Editing a minibinder against an NTF2 domain-containing protein

A phenylalanine sits on one of this target's helices, with a glycine one turn further along and another a turn beyond that, so that a large ring lies beside a stretch of nearly bare backbone. Nearby, a second helix offers leucines and alanines and then a run of charged side chains. The target is an NTF2 domain-containing protein from the fungal family Physalacriaceae, and the sequence may be just one domain of it.

Here is the target: MSAPSPVSESQYKDAEKWIEDFYHLMGTLDLPKFTSTYLKEDVLFHFTNLPPMKGRESLFSVFGLLGGVCTSITHKVTDLKVLSDRIMAASTVDYIFINGEQCSMNAFAILHKTPEEEQASQYFIYGDFTPCYQILGNLKAAAEAEESEART

And here is the starting design, a minibinder of 92 residues: GLEGLKIVLAAERFLASGGRDRDAFRRRIERGSRATEEQFANVALNVFFNRVRDSARNRRAFREVLEEAGRRNPAARRVVRRLLELIDEADA

A model of the two together, with the target as the first chain:
């Protein structure tokens, strides 16, 4: 059992570009393209306290609704650590919703991949999504109200 | 606006009613194809994985509505086919 080792300067720079491109494509809100580009088909997805979920499709179970109601999701990497088998990134994330409401959060991600791999085998997300879920709840309530009024 | 959320609400009502709200849900699937393809796919897949995959009853009910929506609205056919493939995999 050995600890993962550090990477070369060129490998660090490659990882920095990889995580920038990863978050850029995620910000396009095209989850099928994002997941097929950067995650292995059998990726193990670890979202906060939820049990791990297998497969690219697990991202849709967690983020599909946010991806459907946001006009913008923007990551800014604030700290990066790169090892021979993983990338670890701290970020701030800004959300703009279809009704114009906005929220921000701090997030931390771990992506299991070697420098030679283009796709990660595991993806961890840590963060407090409460502000995002509060806005989502408001939008769901508004949708329910519109449907109820239409029936009267 | 809120078309994606209305798809989720209509799916939840449909499944909770044991299939009685079929036409309302089908119309939401058809209208939802007018959102960007990415927004529609994200929401439809979210509903599938959270409400449908692990319930044989819900898979049967969902399949019937998806098949009708795909027949009636060509713009929805790609997403409908994707979801039907996932249902087939879950049934296997």
């Amino acid at each position: 059992m050995s600890a993962p080792s550090p990477v070369s300067e060129s490998q660090y720079k490659d990882a920095e570009k990889w995580i920038e491109d990863f978050y850029h494509l995620m910000g396009t809100l095209d989850l099928p393209k994002f997941t097929s580009t950067y995650l292995k088909e059998d990726v193990l997805f670890h979202f906060t306290n939820l049990p791990p979920m297998k497969g690219r499709e697990s991202l849709f179970s967690v983020f599909g609704l946010l991806g459907g109601v946001c006009t913008s999701i923007t990551h800014k990497v604030t700290d990066l650590k790169v090892l021979s088998d993983r990338i670890m990134a701290a970020s701030t994330v800004d959300y703009i919703f279809i009704n114009g409401e906005q929220c921000s959060m701090n997030a931390f991600a771990i992506l299991h991949k070697t420098p030679e791999e283009e796709q990660a085998s595991q993806y961890f997300i840590y963060g407090d999504f409460t502000p995002c879920y509060q806005i989502l709840g408001n939008l769901k309530a508004a949708a329910e109200a519109e449907e109820s009024e239409a029936r009267t | 606006g809120l078309e994606g959320l209305k798809i989720v609400l209509a799916a939840e009502r449909f499944l909770a009613s044991g299939g009685r709200d079929r036409d309302a849900f089908r119309r939401r699937i058809e209208r939802g194809s007018r959102a960007t393809e990415e927004q529609f796919a994200n929401v439809a897949l979210n509903v599938f994985f959270n409400r449908v995959r692990d319930s044989a009853r819900n898979r049967r009910a969902f399949r019937e509505v998806l098949e009708e929506a795909g027949r009636r609205n060509p713009a929805a056919r790609r997403v409908v086919r994707r979801l039907l493939e996932l249902i087939d995999e879950a049934d296997a």

All structures and outcomes were computed rather than measured, each effect coming from a comparison of predicted interfaces.

At the start, the binder's first helix laid L2, L5, K6 and L9 along the target helix that carries L139 to E147. From the binder's second helix, R28 reached target E147. Its third helix set N42, L45, N46, F49 and N50 around that phenylalanine, target F60, and the neighbouring S61 and G64. A script chose the edits, and each variant was made from the best design so far and compared with it.

Once G1W + F49N was introduced, the binder was predicted to hold the target more loosely. Binder G1 had only grazed target I98, whereas F49, on the third helix, had rested against target E57, F60 and S61. Afterwards the binder could not be placed reliably. Trading a broad ring for a small amide plausibly gave up buried surface, though the bulky tryptophan may have contributed. Neither edit was kept.

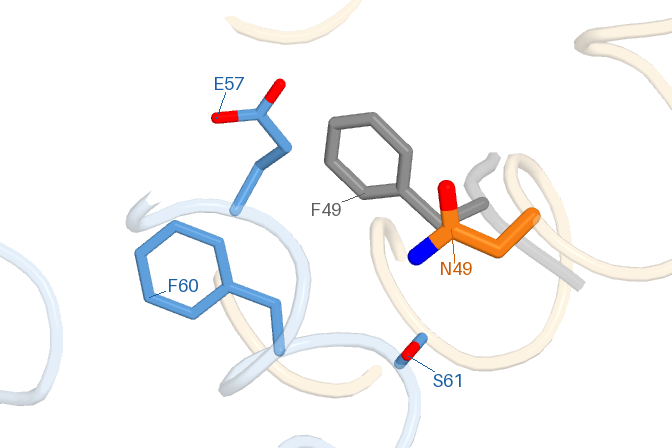
Binder edit F49N is laid onto the earlier design's pose beside target E57, F60 and S61, with the old side chain gray, the new one orange and target residues blue. In every panel, a dashed line is a polar contact in that particular model; a bond that most other predictions lack is treated as absent in the text.

Per the model, binding after R28D moved neither clearly up nor clearly down. On the binder's second helix, R28 had formed a salt bridge with target E147, and the aspartate put a negative charge near that same glutamate. But binder R31 now formed a bridge to E147, which may have made up the difference. The starting design stayed in place.

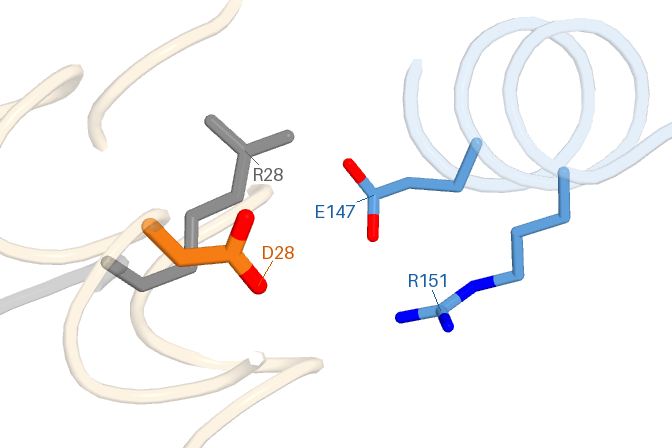
Binder edit R28D is shown with target E147 and R151.

For K6S + V43Y, the computed call was weaker binding. Binder K6 had lain along target A143, E146 and E147, pairing its charge with both glutamates, while V43 on the third helix had just brushed target G64, L65 and G68. The variant had no dependable pose. Serine cannot make those salt bridges, and tyrosine may have been too large for a spot so near the target's helix. Either could explain the loss, and both were dropped.

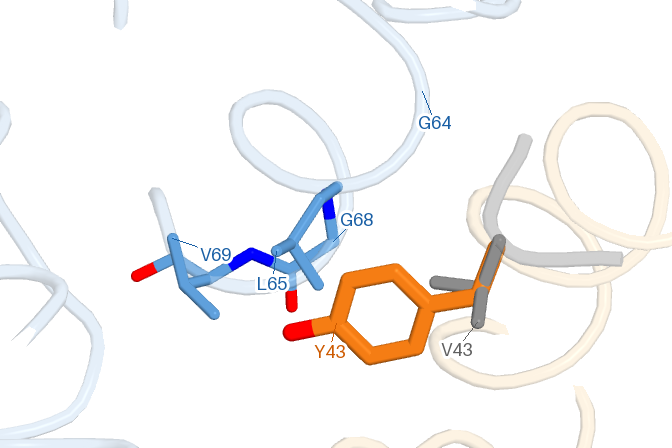
Binder edit V43Y is shown with target G64, L65, G68 and V69.

The predicted verdict on L45F + F49P was that binding worsened. These positions are a turn apart on the binder's third helix, and both had touched target F60, with F49 also covering E57 and S61. No trustworthy arrangement emerged after the change. Proline removes the ring and lacks the backbone hydrogen that a helix needs, so it is the natural suspect, but the pair could not tell us about L45F alone. It was set aside.

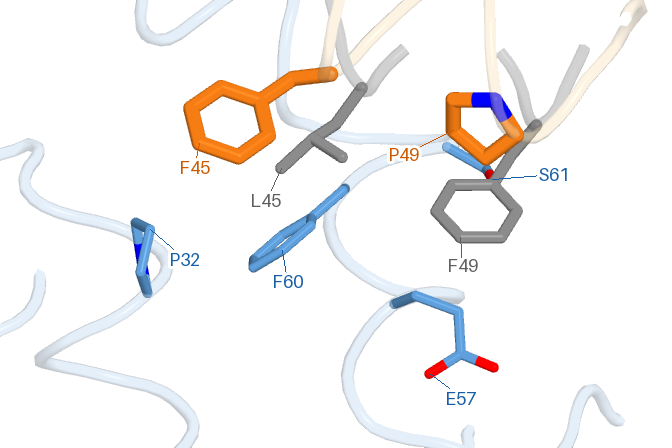
Binder edits L45F + F49P are shown with target P32, E57, F60 and S61.

The model suggested that N42E left affinity lower than before. Binder N42, on the third helix, had hydrogen-bonded to the backbone of target L29 and nestled against L31 and G64. With glutamate there, the binder's position became uncertain. Glutamate is longer than asparagine and also charged, and the extra length may have fitted poorly so close to the target's backbone. The edit was not carried forward.

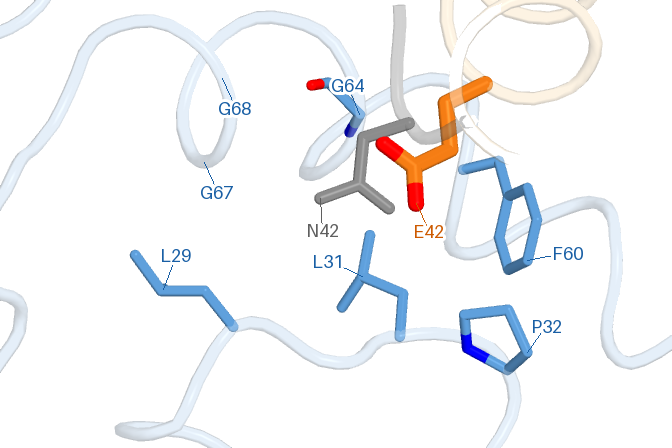
Binder edit N42E is shown with target residues including L29, L31, F60 and G64.

My guess, going by the prediction, was that N46S + F49L weakened binding. Binder N46 had made hydrogen bonds to the backbone of target F60 and S61 and sat against G64, with binder F49 a turn along. The model could not settle where this variant bound. Serine may have been too short to reach that backbone, and leucine, though hydrophobic, lacks the flat face of a ring. The starting design remained the best design so far.

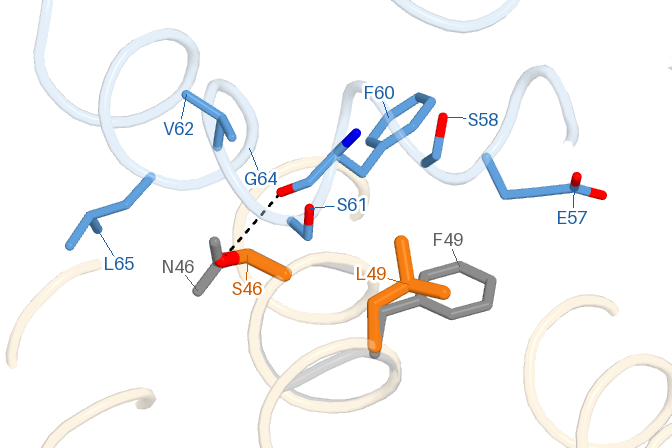
Binder edits N46S + F49L are shown with target residues including E57, F60, S61 and G64.

With L9F + L45P in place, the binder was expected to bind more loosely. L9 on its first helix had leaned on target A143 and E144, and L45 on its third had leaned on target F60. Neither new residue could be located with confidence. A proline in the middle of the third helix probably distorted it, although the larger side chain at position 9 could also have mattered. Both edits were discarded.

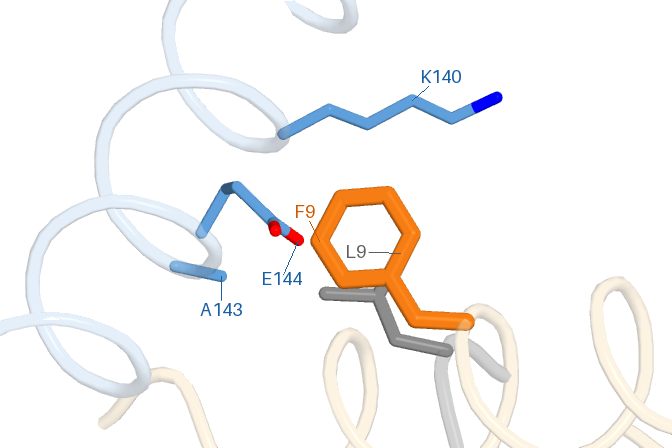
Binder edit L9F is shown with target K140, A143 and E144.

After A11L + N42D, modelled binding moved upward. Position 11, on the binder's first helix, had no lasting contact with the target as either alanine or leucine. At binder position 42, the aspartate gave up the hydrogen bond to target L29 and the contact with L31, kept G64 and picked up F60. Elsewhere, binder R27 came near target R151, a meeting of like charges that hardly explains a gain.

Aspartate has glutamate's charge with asparagine's length, which fits the idea that size was the trouble with N42E. But the leucine might instead have helped by firming up the binder's own fold, so neither edit can take the credit alone. Together they became the best design so far.

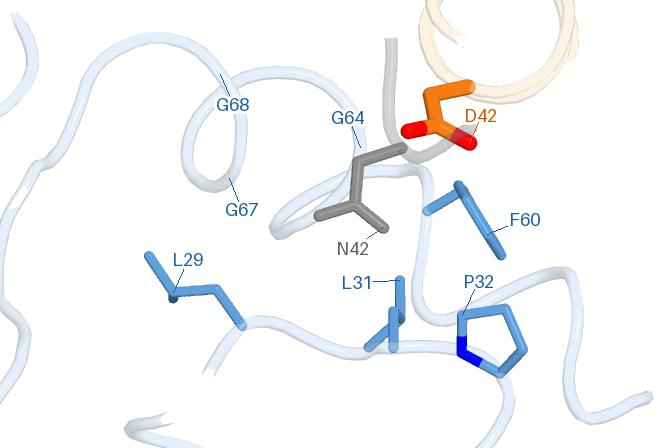
Binder edit N42D is shown with target residues including L29, L31, F60 and G64.

For L45K + R53L, the model's call was weakened binding relative to that new design. Binder L45 had been lying against target E57 and F60, and R53, in the loop after the third helix, had hydrogen-bonded to the backbone of target P52. The variant gave no reliable complex. You might expect a lysine to welcome a nearby glutamate, but burying its charge beside F60 was probably costly, and a leucine side chain at 53 offers no hydrogen bond. Neither was retained.

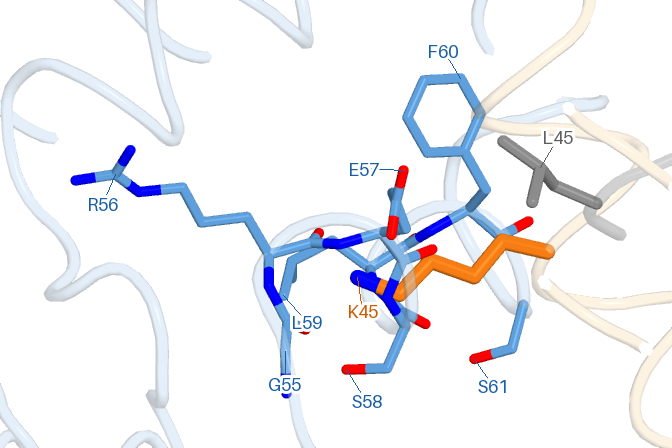
Binder edit L45K is laid onto the earlier design's pose with target residues including E57, F60 and S61.

The computed verdict on A44F was improved binding. This position on the binder's third helix made no persistent contact with the target before or after. Binder R13 no longer sat near the like charge of target R151, but direct contacts do not explain the gain. Perhaps the ring filled space within the binder and steadied the helix carrying L45 and N46. A44F joined A11L + N42D in the best design so far.

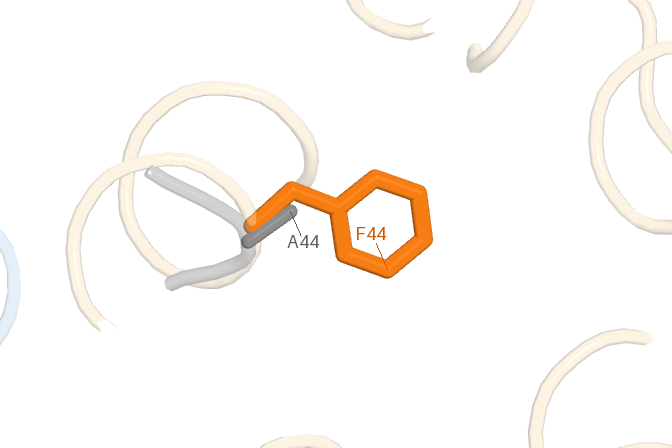
Binder edit A44F is shown, with no target residue close enough to be drawn.

The model suggested that G1S + L9H left affinity far lower than before. Binder G1 had made only glancing contact with target G68 and I98, while L9 now rested on target K140 and E144. The variant's placement was unclear. Lysine and glutamate have hydrocarbon stems that a leucine can cover, and the more polar histidine may have done that poorly, though the serine's share is unknown. The pair was left behind.

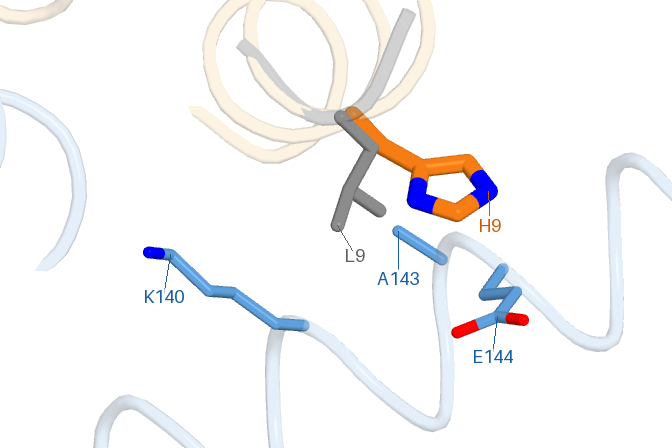
Binder edit L9H is shown with target K140, A143 and E144.

My reading of the prediction was that F48Y weakened binding greatly. Binder F48, on the third helix, had no sustained contact with the target, yet adding one hydroxyl left the model unable to place the binder convincingly. The contacts offer no explanation. One possibility is that the ring belonged to the binder's core, where a polar group would be hard to accommodate. The phenylalanine stayed.

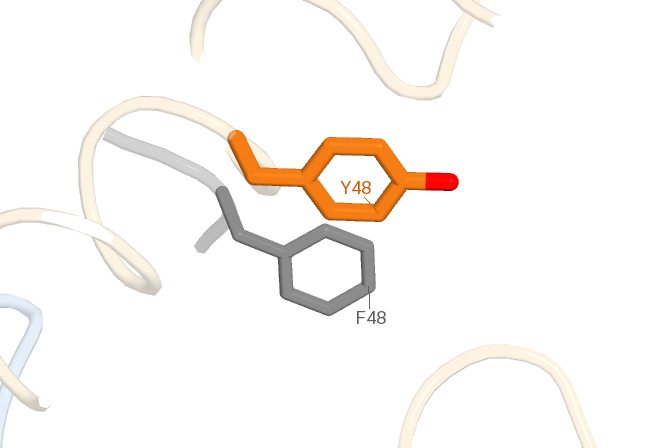
Binder edit F48Y is laid onto the earlier design's pose, with no target residue near enough to be drawn.

Once L9Y + D42L was made, the binder was predicted to hold the target far more loosely. Binder L9 had covered target K140 and E144, and D42 had sat against target F60 and G64. No credible pose replaced those contacts. Tyrosine may have crowded the first site, or leucine may have suited the second less well than a short polar group. The best design so far was unchanged.

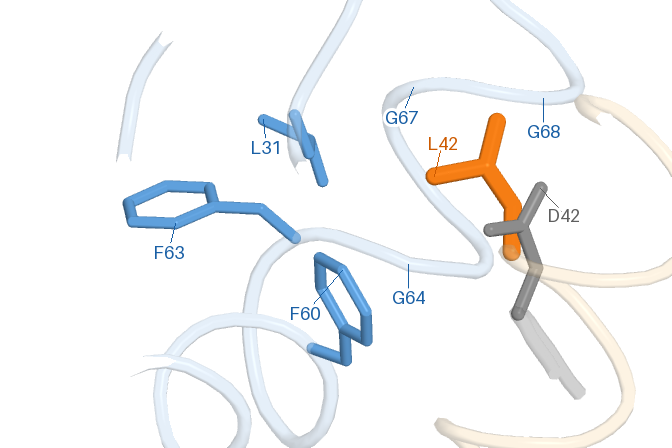
Binder edit D42L is shown with target residues including L31, F60, F63 and G64.

Per the model, binding after F49Q moved sharply downward. In the best design so far, binder F49 spread across target M53, E57, S58 and S61, and with glutamine the complex was no longer well defined. Here position 49 was changed on its own. The result agreed with the paired variants carrying asparagine, proline or leucine there, and suggested that this patch favors a broad aromatic surface. F49 was kept.

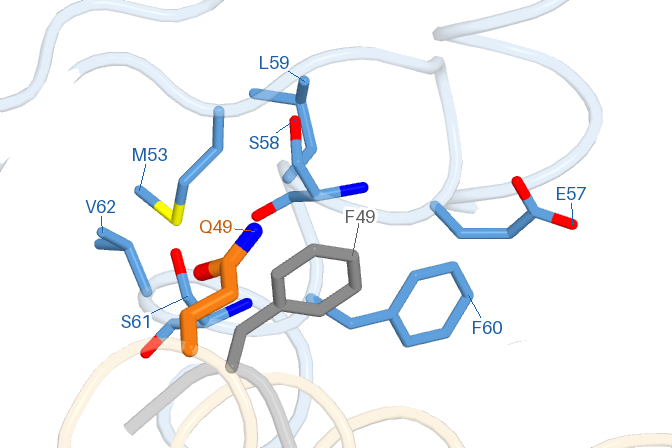
Binder edit F49Q is laid onto the earlier design's pose with target residues including M53, E57, S58 and S61.

For R28I + E30R, the computed call was greatly improved binding. Both edits lay on the binder's second helix. Position 28 lost its salt bridge to target E147 and had no regular target contact as isoleucine, and position 30 had none before or after. Around them, however, binder R31 took up a bridge to E147 and binder D23 gained one to target R151, while binder D42 lost touch with target F60.

Remember that R31 also stepped in after R28D, with no clear gain, so that handover alone is unlikely to be the reason. The isoleucine, the new arginine or both may have settled the helix so that its other charges met the target better. Both edits were kept.

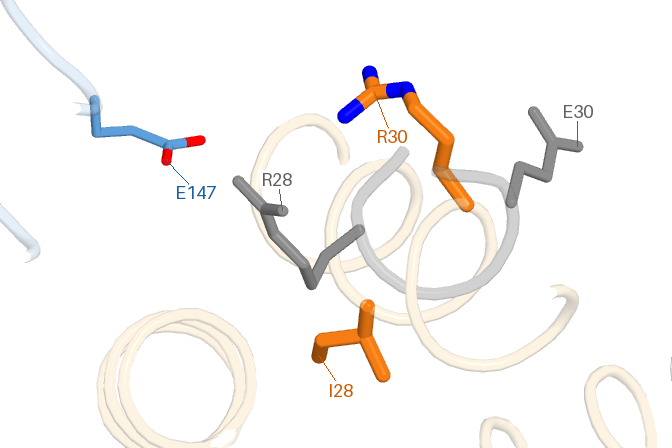
Binder edits R28I + E30R are shown with target E147.

The best design overall therefore carried A11L + R28I + E30R + N42D + A44F. It was predicted to bind far better than the start, and its interface was modelled with confidence. Of the five changed residues, only D42 touched the target consistently.

Here is the final sequence: GLEGLKIVLALERFLASGGRDRDAFRRIIRRGSRATEEQFADVFLNVFFNRVRDSARNRRAFREVLEEAGRRNPAARRVVRRLLELIDEADA

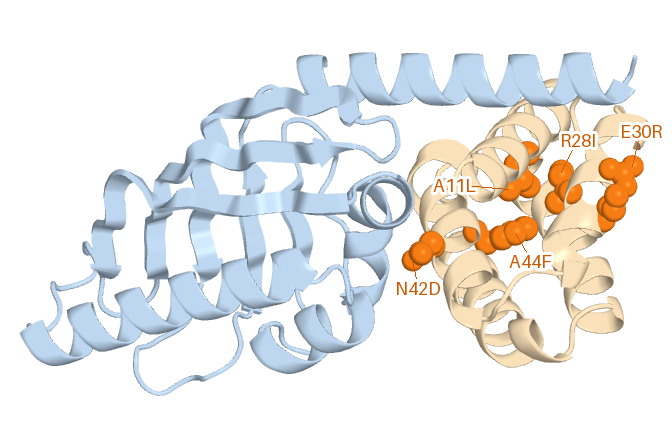
The whole final complex is shown with the target pale blue, the binder pale orange and the side chains that differ from the start as orange spheres.

So what does this target want from a binder? Around target F60, the predictions favored a closely fitted third helix, with an aromatic ring at binder position 49, a leucine at 45 against F60 itself, and asparagines at 46 and 50 hydrogen-bonding to the target's backbone. At binder position 42, facing target G64, they favored a short polar side chain, aspartate in the best design. Positions 42 and 49 were tested alone, while the case for the others rests on paired edits or modelled contacts.

Along the target's other helix, the favored design used binder leucines 2, 5 and 9 to cover the surface from target L136 to A143, with L5 also reaching target L65 and V69. Opposite charges bordered these patches. Binder K6 met target E146, binder E12 met target K140, binder R27 and R31 met target E147, binder D23 met target R151, and binder R82 met target E57.

The predictions went against glutamine at binder position 49, glutamate at 42 and tyrosine at 48. With less certainty about the cause, they also went against variants that put proline in the third helix, lysine at 45 or a ring at 9 or 43, or that shortened K6 or N46 to serine. They favored leaving the hydrophobic contact face intact and backing it with hydrophobic residues, such as binder F44 and F48, that may hold it in shape.